Antibody Fv designs against an Alteromonadales carrier domain-containing protein

Target, a carrier domain-containing protein from Alteromonadales: MADFKEVYEEIVELILELKDFEEEDISAGMSFEELSLDSLDFIEMQVSMKKKFQVVIKPEVFESGEISTLSQMCDYVVSLQEEAVA

Starting Fv, with VH and VL each numbered sequentially: VH: QVQLVQSGAEVKKPGASVKVSCKASGYDFTSRAIGWFRQAPGQGLEWIGDIDPEDGETNYNEIFKGKATMTADTSTNTAYMELSSLRSEDTAVYYCSRSLSSGLFAYWGQGTLVTVSS VL: DIQMTQRPDSLSASVGDRVTMSCKSSQSLYDSYYNDNSLTWYQQKPGQPPKLLIYWASARASGVPDRFSGSGSGTDFTFTISSLQPEDIATYYCQNNLNLPLTFGQGTKVEIK

In silico complex, binder last:
């Protein structure tokens, strides 16, 4: 199972592929809005998390606003791994 | 949903010990650290320490070493914090809290009042 | 150990007022790995446990209203309630989440006039 740090590294790497940021421009507390993520980017994130961590992120997670920052997303992905094991 | 339910209030005499329990539910108990915090009447919060329920590894605030002992029982999903050699200044509300994977303490028990009086 | 100092100790304001308080740490809370500041704000109402409001100095926790915000970096941090509501009567604590021991400010008590 991946920990917070491992998930954070993978999501940052994905953001760098999808957006025009430098690594030093990304910080753990940034919101999805500050990261300029759109609905297509969320689809990319869902696909990547399923392939790399075998977790399924439902689309309404992004729509509800319950998860809205990079740090929150990382905590959420780690928690989904634990639900799948249990 | 994550819940932390603590044992009830305690009244103790100086020199006694107390063991506060924190029963966790709604998640895999071994997956996250349990932190313990103290708040004396009218005062701010102090971190006592934390415990990893998976292997029992602990971190203690130096000022509580020798005073507090944290344990976890994975068969009952319950964390414990024992205070020894109680004094009147140990009178406080004691909280348990569960960390997020990021290390933030976001889920809190209701608190346990421990009163130490002669 | 990282010392956390809050100002003011208490304040009184009217409903709808903008409320601001400060938190200073004795050492930088900057975490170079995450490129962010490991500073947390808690709200505590009488008889209740602390509630996490802000983390990474400025990120709002889930379900926390927009009127609550945090800012600052390094050693200097600010917490703001943009329009004070009656339910915001509480003590607010900043917390060092960078290094052990975890340490808290002494709190800022907010009351309604």
């Amino acid at each position: 199972m991946a920990d917070f740090k491992e998930v954070y590294e993978e999501i940052v790497e994905l953001i760098l592929e999808l957006k025009d940021f430098e690594e030093e421009d990304i910080s753990a507390g940034m919101s999805f809005e500050e990261l300029s993520l759109d609905s297509l980017d969320f689809i990319e994130m869902q696909v990547s998390m399923k392939k790399k961590f075998q977790v399924v992120i439902k689309p309404e997670v992004f729509e509800s606003g319950e998860i809205s920052t990079l740090s929150q997303m990382c905590d959420y992905v780690v928690s989904l791994q634990e639900e799948a094991v249990a | 949903q994550v819940q932390l339910v603590q044992s009830g209030a305690e009244v103790k005499k100086p020199g006694a010990s107390v063991k506060v329990s924190c029963k966790a539910s709604g998640y895999d108990f071994t997956s996250r650290a349990i932190g313990w915090f103290r708040q004396a009447p009218g005062q701010g919060l102090e971190w006592i320490g934390d415990i990893d329920p998976e292997d029992g590894e602990t971190n203690y605030n130096e000022i509580f070493k020798g005073k507090a002992t944290m344990t976890a029982d994975t068969s009952t999903n319950t964390a414990y914090m024992e205070l020894s050699s109680l004094r009147s200044e140990d009178t406080a509300v004691y909280y348990c809290s569960r960390s997020l994977s990021s290390g933030l303490f976001a889920y809190w028990g209701q608190g346990t009042l421990v009163t130490v009086s002669s | 150990d990282i010392q956390m100092t809050q100002r003011p100790d208490s304040l009184s304001a009217s409903v709808g007022d903008r409320v601001t308080m400060s938190c200073k740490s004795s050492q930088s809370l900057y975490d170079s790995y995450y490129n962010d500041n490991s500073l947390t704000w808690y709200q505590q109402k009488p008889g209740q446990p602390p509630k996490l409001l802000i983390y990474w100095a400025s990120a709002r926790a889930s379900g926390v209203p927009d009127r609550f915000s945090g800012s600052g970096s390094g050693t200097d941090f600010t917490f703001t309630i943009s329009s004070l509501q009656p339910e915001d009567i509480a003590t607010y604590y900043c917390q060092n989440n960078l290094n052990l021991p975890l340490t808290f400010g002494q709190g800022t008590k907010v009351e309604i006039k």

All structures and outcomes described here are model predictions, and none has been tested by experiment.

1. As a result of VH A33Y, predicted affinity toward the target is neither gained nor lost. VH Ala33, in CDR-H1, makes no lasting contact with the target, and neither does the much larger tyrosine. The position appears to have room for a ring but no partner to offer it. The starting Fv remains the current lead.

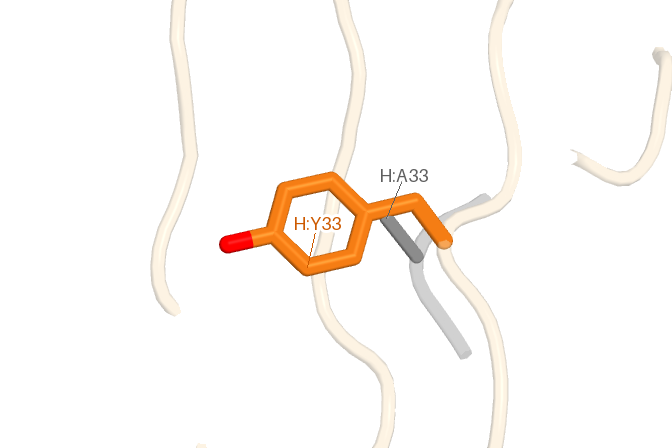
VH A33Y is shown with the old side chain in gray and the new in orange, and no target residue (blue in other close-ups) is near enough to be drawn. Here and below, any dashes link polar atoms that lie close in one sampled model; the text goes by what most predictions agree on, which may be fewer bonds.

2. VL Y33R/D36N — predicted call: far worse. Both positions are in CDR-L1. In the current lead, VL Tyr33 lies against Lys5 and Glu9 of a target helix and hydrogen-bonds to that glutamate. VL Asp36 rests on target Ser27 and hydrogen-bonds to it and to the backbone of target Gly29. The new design cannot be placed reliably on the target, so its contacts are unknown. Arginine might suit the glutamate, but it gives up the ring and brings a positive charge near the lysine, while asparagine swaps one of aspartate's hydrogen-bond acceptors for a donor. Either could be responsible, and neither is kept.

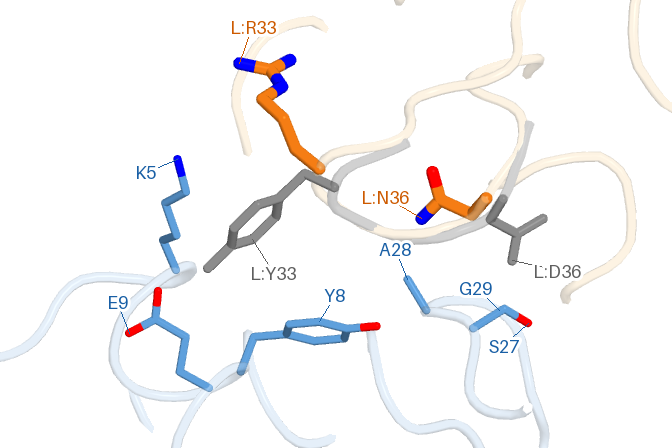
VL Y33R/D36N is overlaid on the earlier pose, with target Lys5, Glu9, Ser27 and Gly29.

3. If VL Y34T is made, the Fv is expected to bind the target far worse. VL Tyr34 in CDR-L1 nestles against target Phe4 and Tyr8 in the helix and Ala28 in a loop, and its backbone hydrogen-bonds to that of the alanine. With threonine, no dependable binding mode emerges. Threonine could in principle make the same backbone bond, so the likelier cause is that its short, branched side chain cannot cover this largely aromatic patch. The tyrosine stays.

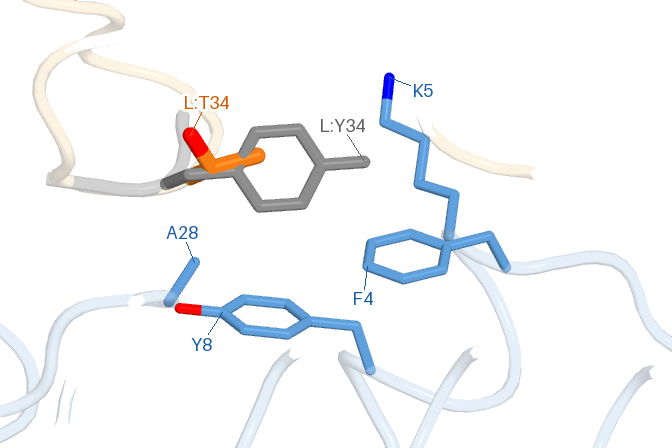
VL Y34T is overlaid on the earlier pose, with target Phe4, Lys5, Tyr8 and Ala28.

4. As a result of VH S31D/R32L, modelled affinity is about unchanged. In the current lead's CDR-H1, VH Arg32 forms a salt bridge with target Glu82, which VH Ser31 only grazes. Afterwards, VH Leu32 hardly reaches the glutamate, and VH Asp31 sits against it, bringing two negative charges together. Both changes look unfavorable, so the even result suggests that the salt bridge is worth little or that the added packing compensates. The pair is not carried forward.

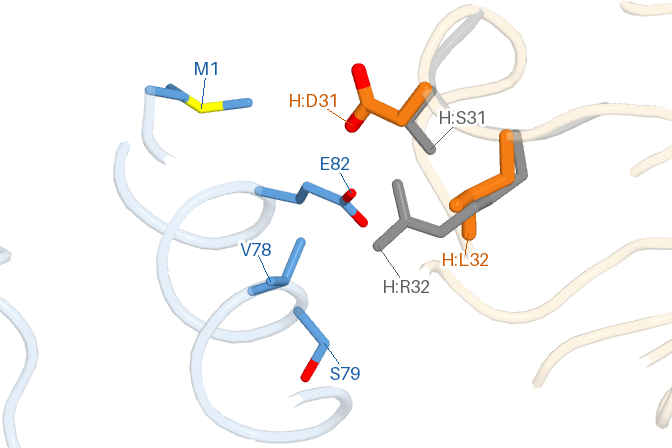
VH S31D/R32L is shown with target Met1, Val78, Ser79 and Glu82.

5. VH S31G/L100I — computed call: far worse. VH Ser31 has only a glancing contact with target Glu82, while VH Leu100 in CDR-H3 leans on target Asp75. The modelled complex is too uncertain to show what the new residues do. Glycine may loosen CDR-H1, and isoleucine, which branches closer to the backbone than leucine, may distort CDR-H3. The two effects cannot be separated, and the current lead stands.

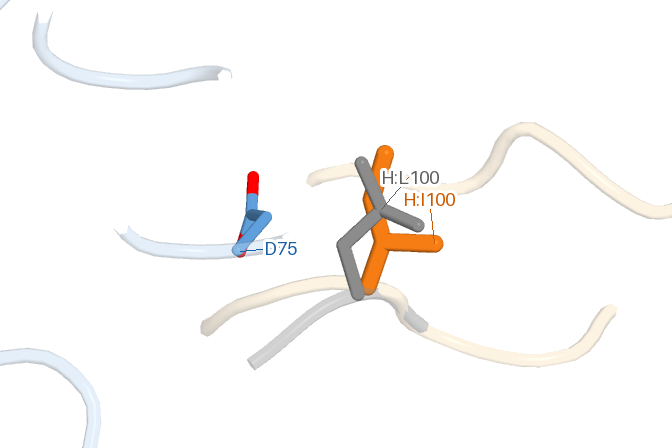
VH L100I is overlaid on the earlier pose, with target Asp75.

6. If VH R32Q is made, the Fv is predicted to bind better. The salt bridge from VH Arg32 to target Glu82 gives way to a hydrogen bond from glutamine to the same residue. Exposed salt bridges often yield little, because both charges must shed water and a long side chain must be held still. The shorter, neutral glutamine may keep a polar contact at lower cost. This fits design 4, where losing the arginine brings no evident penalty but leucine offers no hydrogen bond. This design becomes the current lead.

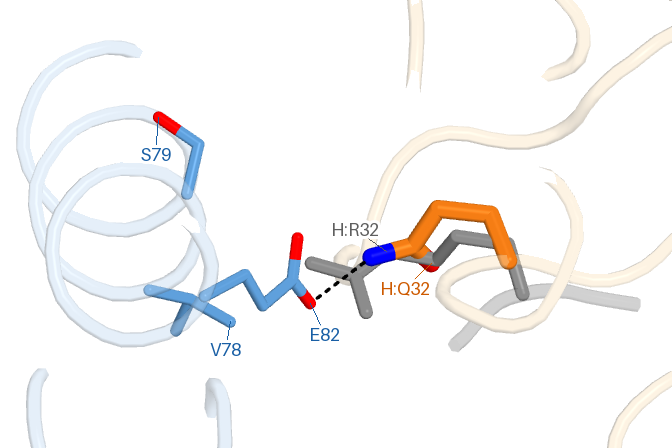
VH R32Q is shown with target Val78, Ser79 and Glu82.

7. As a result of VH L100N with VL Y34I, much predicted affinity is lost. The replacements remove the leucine that rests on target Asp75 and the ring that spans target Phe4, Tyr8 and Ala28, and the Fv no longer finds a well-defined position. Together with design 3, this suggests that a branched side chain, even a hydrophobic one, is a poor substitute for VL Tyr34. The polar asparagine in CDR-H3 may also contribute. Both replacements are dropped.

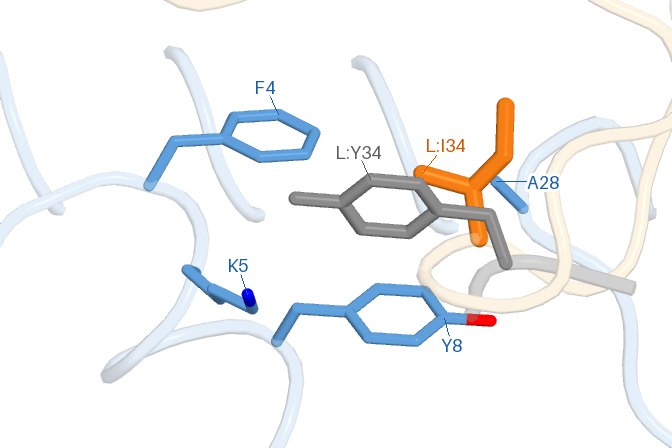
VL Y34I is overlaid on the earlier pose, with target Phe4, Lys5, Tyr8 and Ala28.

8. VH D28L — predicted call: no difference. VH Asp28 in CDR-H1 has no persistent contact with the target, and leucine merely brushes target Glu82. Removing a negative charge near an acidic target might seem useful, but the position is probably too peripheral to matter much here. The current lead keeps its aspartate.

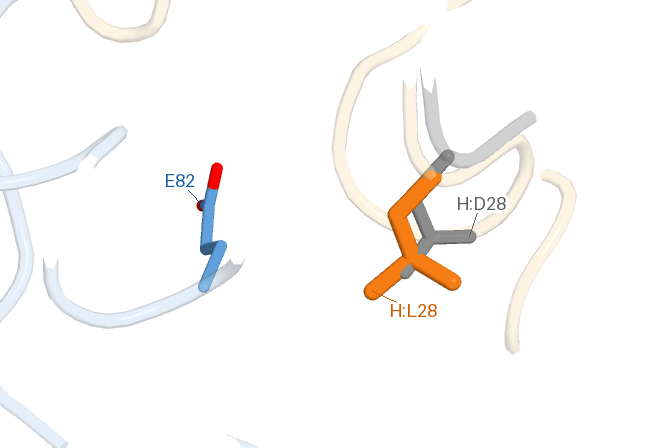
VH D28L is shown with target Glu82.

9. If VH L100Y and VL Y33F are made, the Fv is expected to bind worse. VH Tyr100 lies against target Asp75, as the leucine does. VL Phe33 keeps the packing with target Lys5 and Glu9 and adds target Tyr8, but it has no hydroxyl to bond with the glutamate. That missing hydrogen bond is a plausible cause, although the extra bulk in CDR-H3 cannot be excluded. The current lead is unchanged.

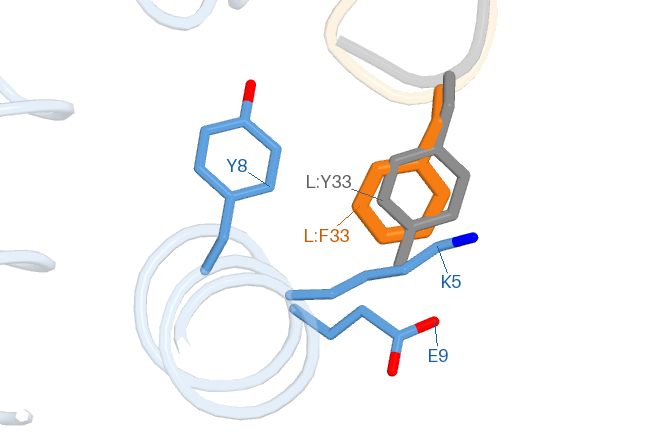
VL Y33F is shown with target Lys5, Tyr8 and Glu9.

10. As a result of VH S102R with VL S62Y, computed affinity falls sharply. In the current lead, VH Ser102 in CDR-H3 sits against target Phe4 and hydrogen-bonds to target Asp75 through both backbone and side chain. VL Ser62 in CDR-L2 only skims target Glu66 and Gln72. No trustworthy complex is obtained for the new design. Both replacements add considerable bulk, so crowding at either site could outweigh any attraction between the arginine and the aspartate. Neither is retained.

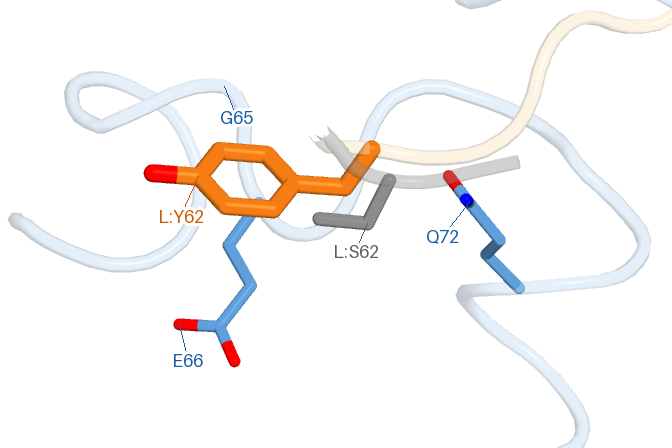
VL S62Y is overlaid on the earlier pose, with target Gly65, Glu66 and Gln72.

11. VL Y33K/Y34T — modelled call: far worse. These two CDR-L1 tyrosines together cover target Phe4, Lys5, Tyr8, Glu9 and Ala28, and without them the placement of the Fv is unresolved. VL Y34T alone causes a large predicted loss in design 3, so this result says little about the lysine. Both tyrosines remain in the current lead.

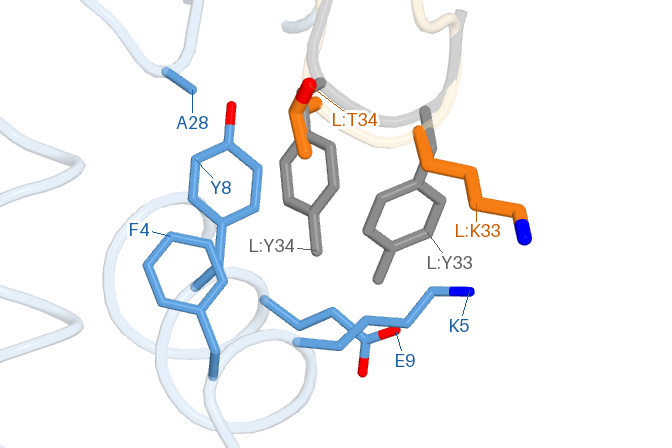
VL Y33K/Y34T is overlaid on the earlier pose, with target Phe4, Lys5, Tyr8, Glu9 and Ala28.

12. If VH L104T and VL A61H are made, the Fv is predicted to bind better. VH position 104 in CDR-H3 has no stable target contact as either leucine or threonine. VL position 61 in CDR-L2 just reaches target Gln72 as either alanine or histidine. Elsewhere, the framework residue VL Tyr55 loses its hydrogen bond to target Thr69 and its packing against target Gln72. These contacts do not explain the gain, and neither replacement can be credited alone. Both join VH R32Q in the current lead.

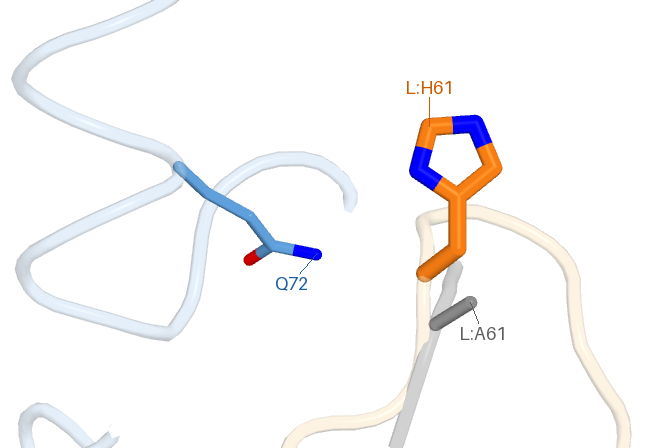
VL A61H is shown with target Gln72.

13. As a result of VL Y30F, expected affinity stays about where it is. Although the position belongs to CDR-L1, neither tyrosine nor phenylalanine engages the target consistently. Unlike the hydroxyl of VL Tyr33, this one has no target partner, which probably explains why it is dispensable. The replacement is not adopted.

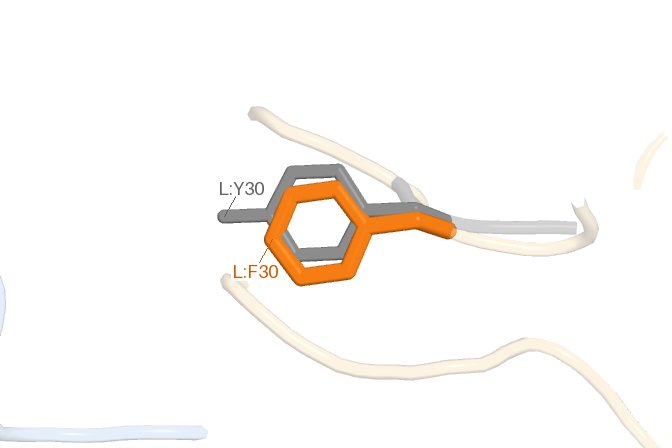
VL Y30F is shown, with no target residue close enough to be drawn.

14. VH D28L/S99A — predicted call: better. In the current lead, VH Asp28 lightly touches target Glu82 and Val85, and leucine retains only the faint contact with the glutamate. VH position 99 in CDR-H3 makes no regular target contact before or after. Since VH D28L alone is neutral in design 8, the alanine may be helping, perhaps by influencing the shape of CDR-H3. However, the rest of the Fv has changed since then, and the contacts leave the cause open. Both replacements enter the current lead.

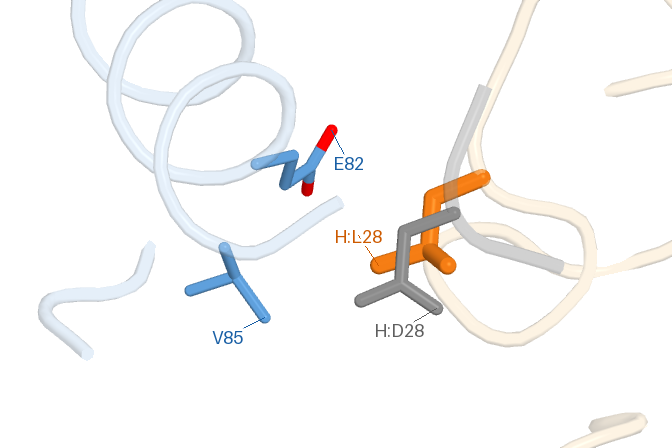
VH D28L is shown with target Glu82 and Val85.

15. If VH S102D is made, the Fv is expected to bind about equally well. In the current lead, VH Ser102 touches target Phe4 and bonds to target Asp75 only through its backbone. Aspartate keeps the first contact and loses the second, and the hydrogen bond from VL Trp56 to target Ser71 also disappears. The contacts do not show why these losses cost so little, but neither bond seems essential. The serine is kept.

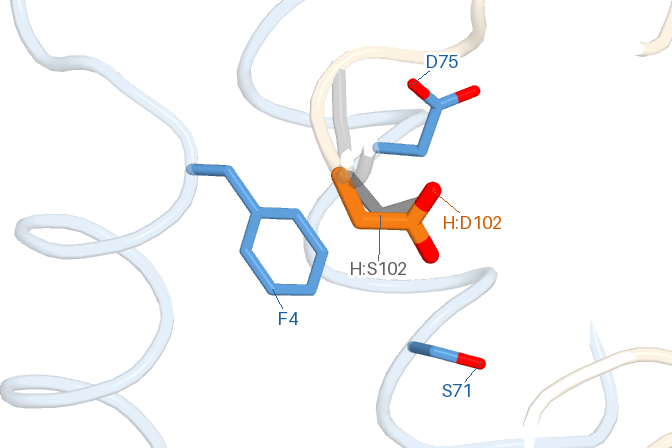
VH S102D is shown with target Phe4, Ser71 and Asp75.

16. As a result of VH S101M with VL A59Q, a large amount of predicted affinity is lost. VH Ser101 in CDR-H3 fits against target Phe4 and Val78 and holds target Asp75 with backbone and side-chain hydrogen bonds. Methionine keeps only the phenylalanine contact. In CDR-L2, VL Gln59 preserves the alanine's packing against target Gly29 and adds hydrogen bonds to that residue's backbone and to target Thr69. Meanwhile, VH Ser102 loses its contacts with target Phe4 and Asp75, and VL Asn35 loses its bond to the backbone of target Glu24. A reasonable reading is that methionine pushes CDR-H3 away from the target, though the glutamine could also shift the Fv. Neither replacement is kept.

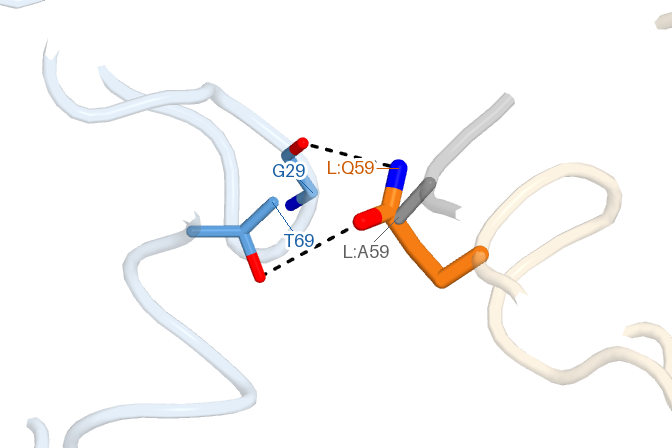
VL A59Q is shown with target Gly29 and Thr69.

The best design overall is design 14, which carries VH D28L/R32Q/S99A/L104T and VL A61H. Its complex is modelled with confidence, and it is predicted to bind far better than the starting Fv.

Final sequence: VH: QVQLVQSGAEVKKPGASVKVSCKASGYLFTSQAIGWFRQAPGQGLEWIGDIDPEDGETNYNEIFKGKATMTADTSTNTAYMELSSLRSEDTAVYYCSRALSSGTFAYWGQGTLVTVSS VL: DIQMTQRPDSLSASVGDRVTMSCKSSQSLYDSYYNDNSLTWYQQKPGQPPKLLIYWASARHSGVPDRFSGSGSGTDFTFTISSLQPEDIATYYCQNNLNLPLTFGQGTKVEIK

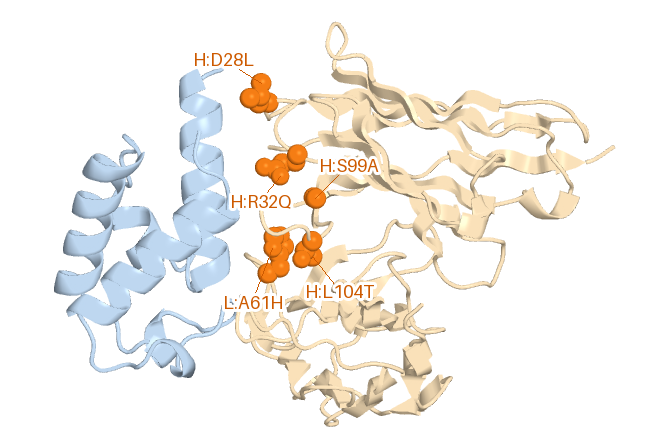
The whole final complex is shown with the target in pale blue, the Fv in pale orange and the side chains that differ from the start as orange spheres.

Against this target, the predictions favor an interface carried by CDR-L1 and CDR-H3. The clearest preference is for a large aromatic side chain at VL 34, where tyrosine covers target Phe4, Tyr8 and Ala28. Evidence from paired replacements also supports keeping VL Tyr33, whose hydroxyl reaches target Glu9, and VL Asp36, which bonds to target Ser27 and Gly29. In CDR-H3, it supports the small, hydrogen-bonding VH Ser101 and the leucine at VH 100, both against target Asp75. VH 102 accepts either serine or aspartate. VL Asn35 and the CDR-L2 residues around VL Trp56 complete the modelled contact surface.

The predicted gains lie around this core. Neutral glutamine at VH 32 is favored over arginine opposite target Glu82, and the other helpful replacements come in pairs at positions with little or no target contact. The predictions argue against trading the two contacting CDR-L1 tyrosines for branched or positively charged residues and, less certainly, against bulky side chains at VH 101 and 102.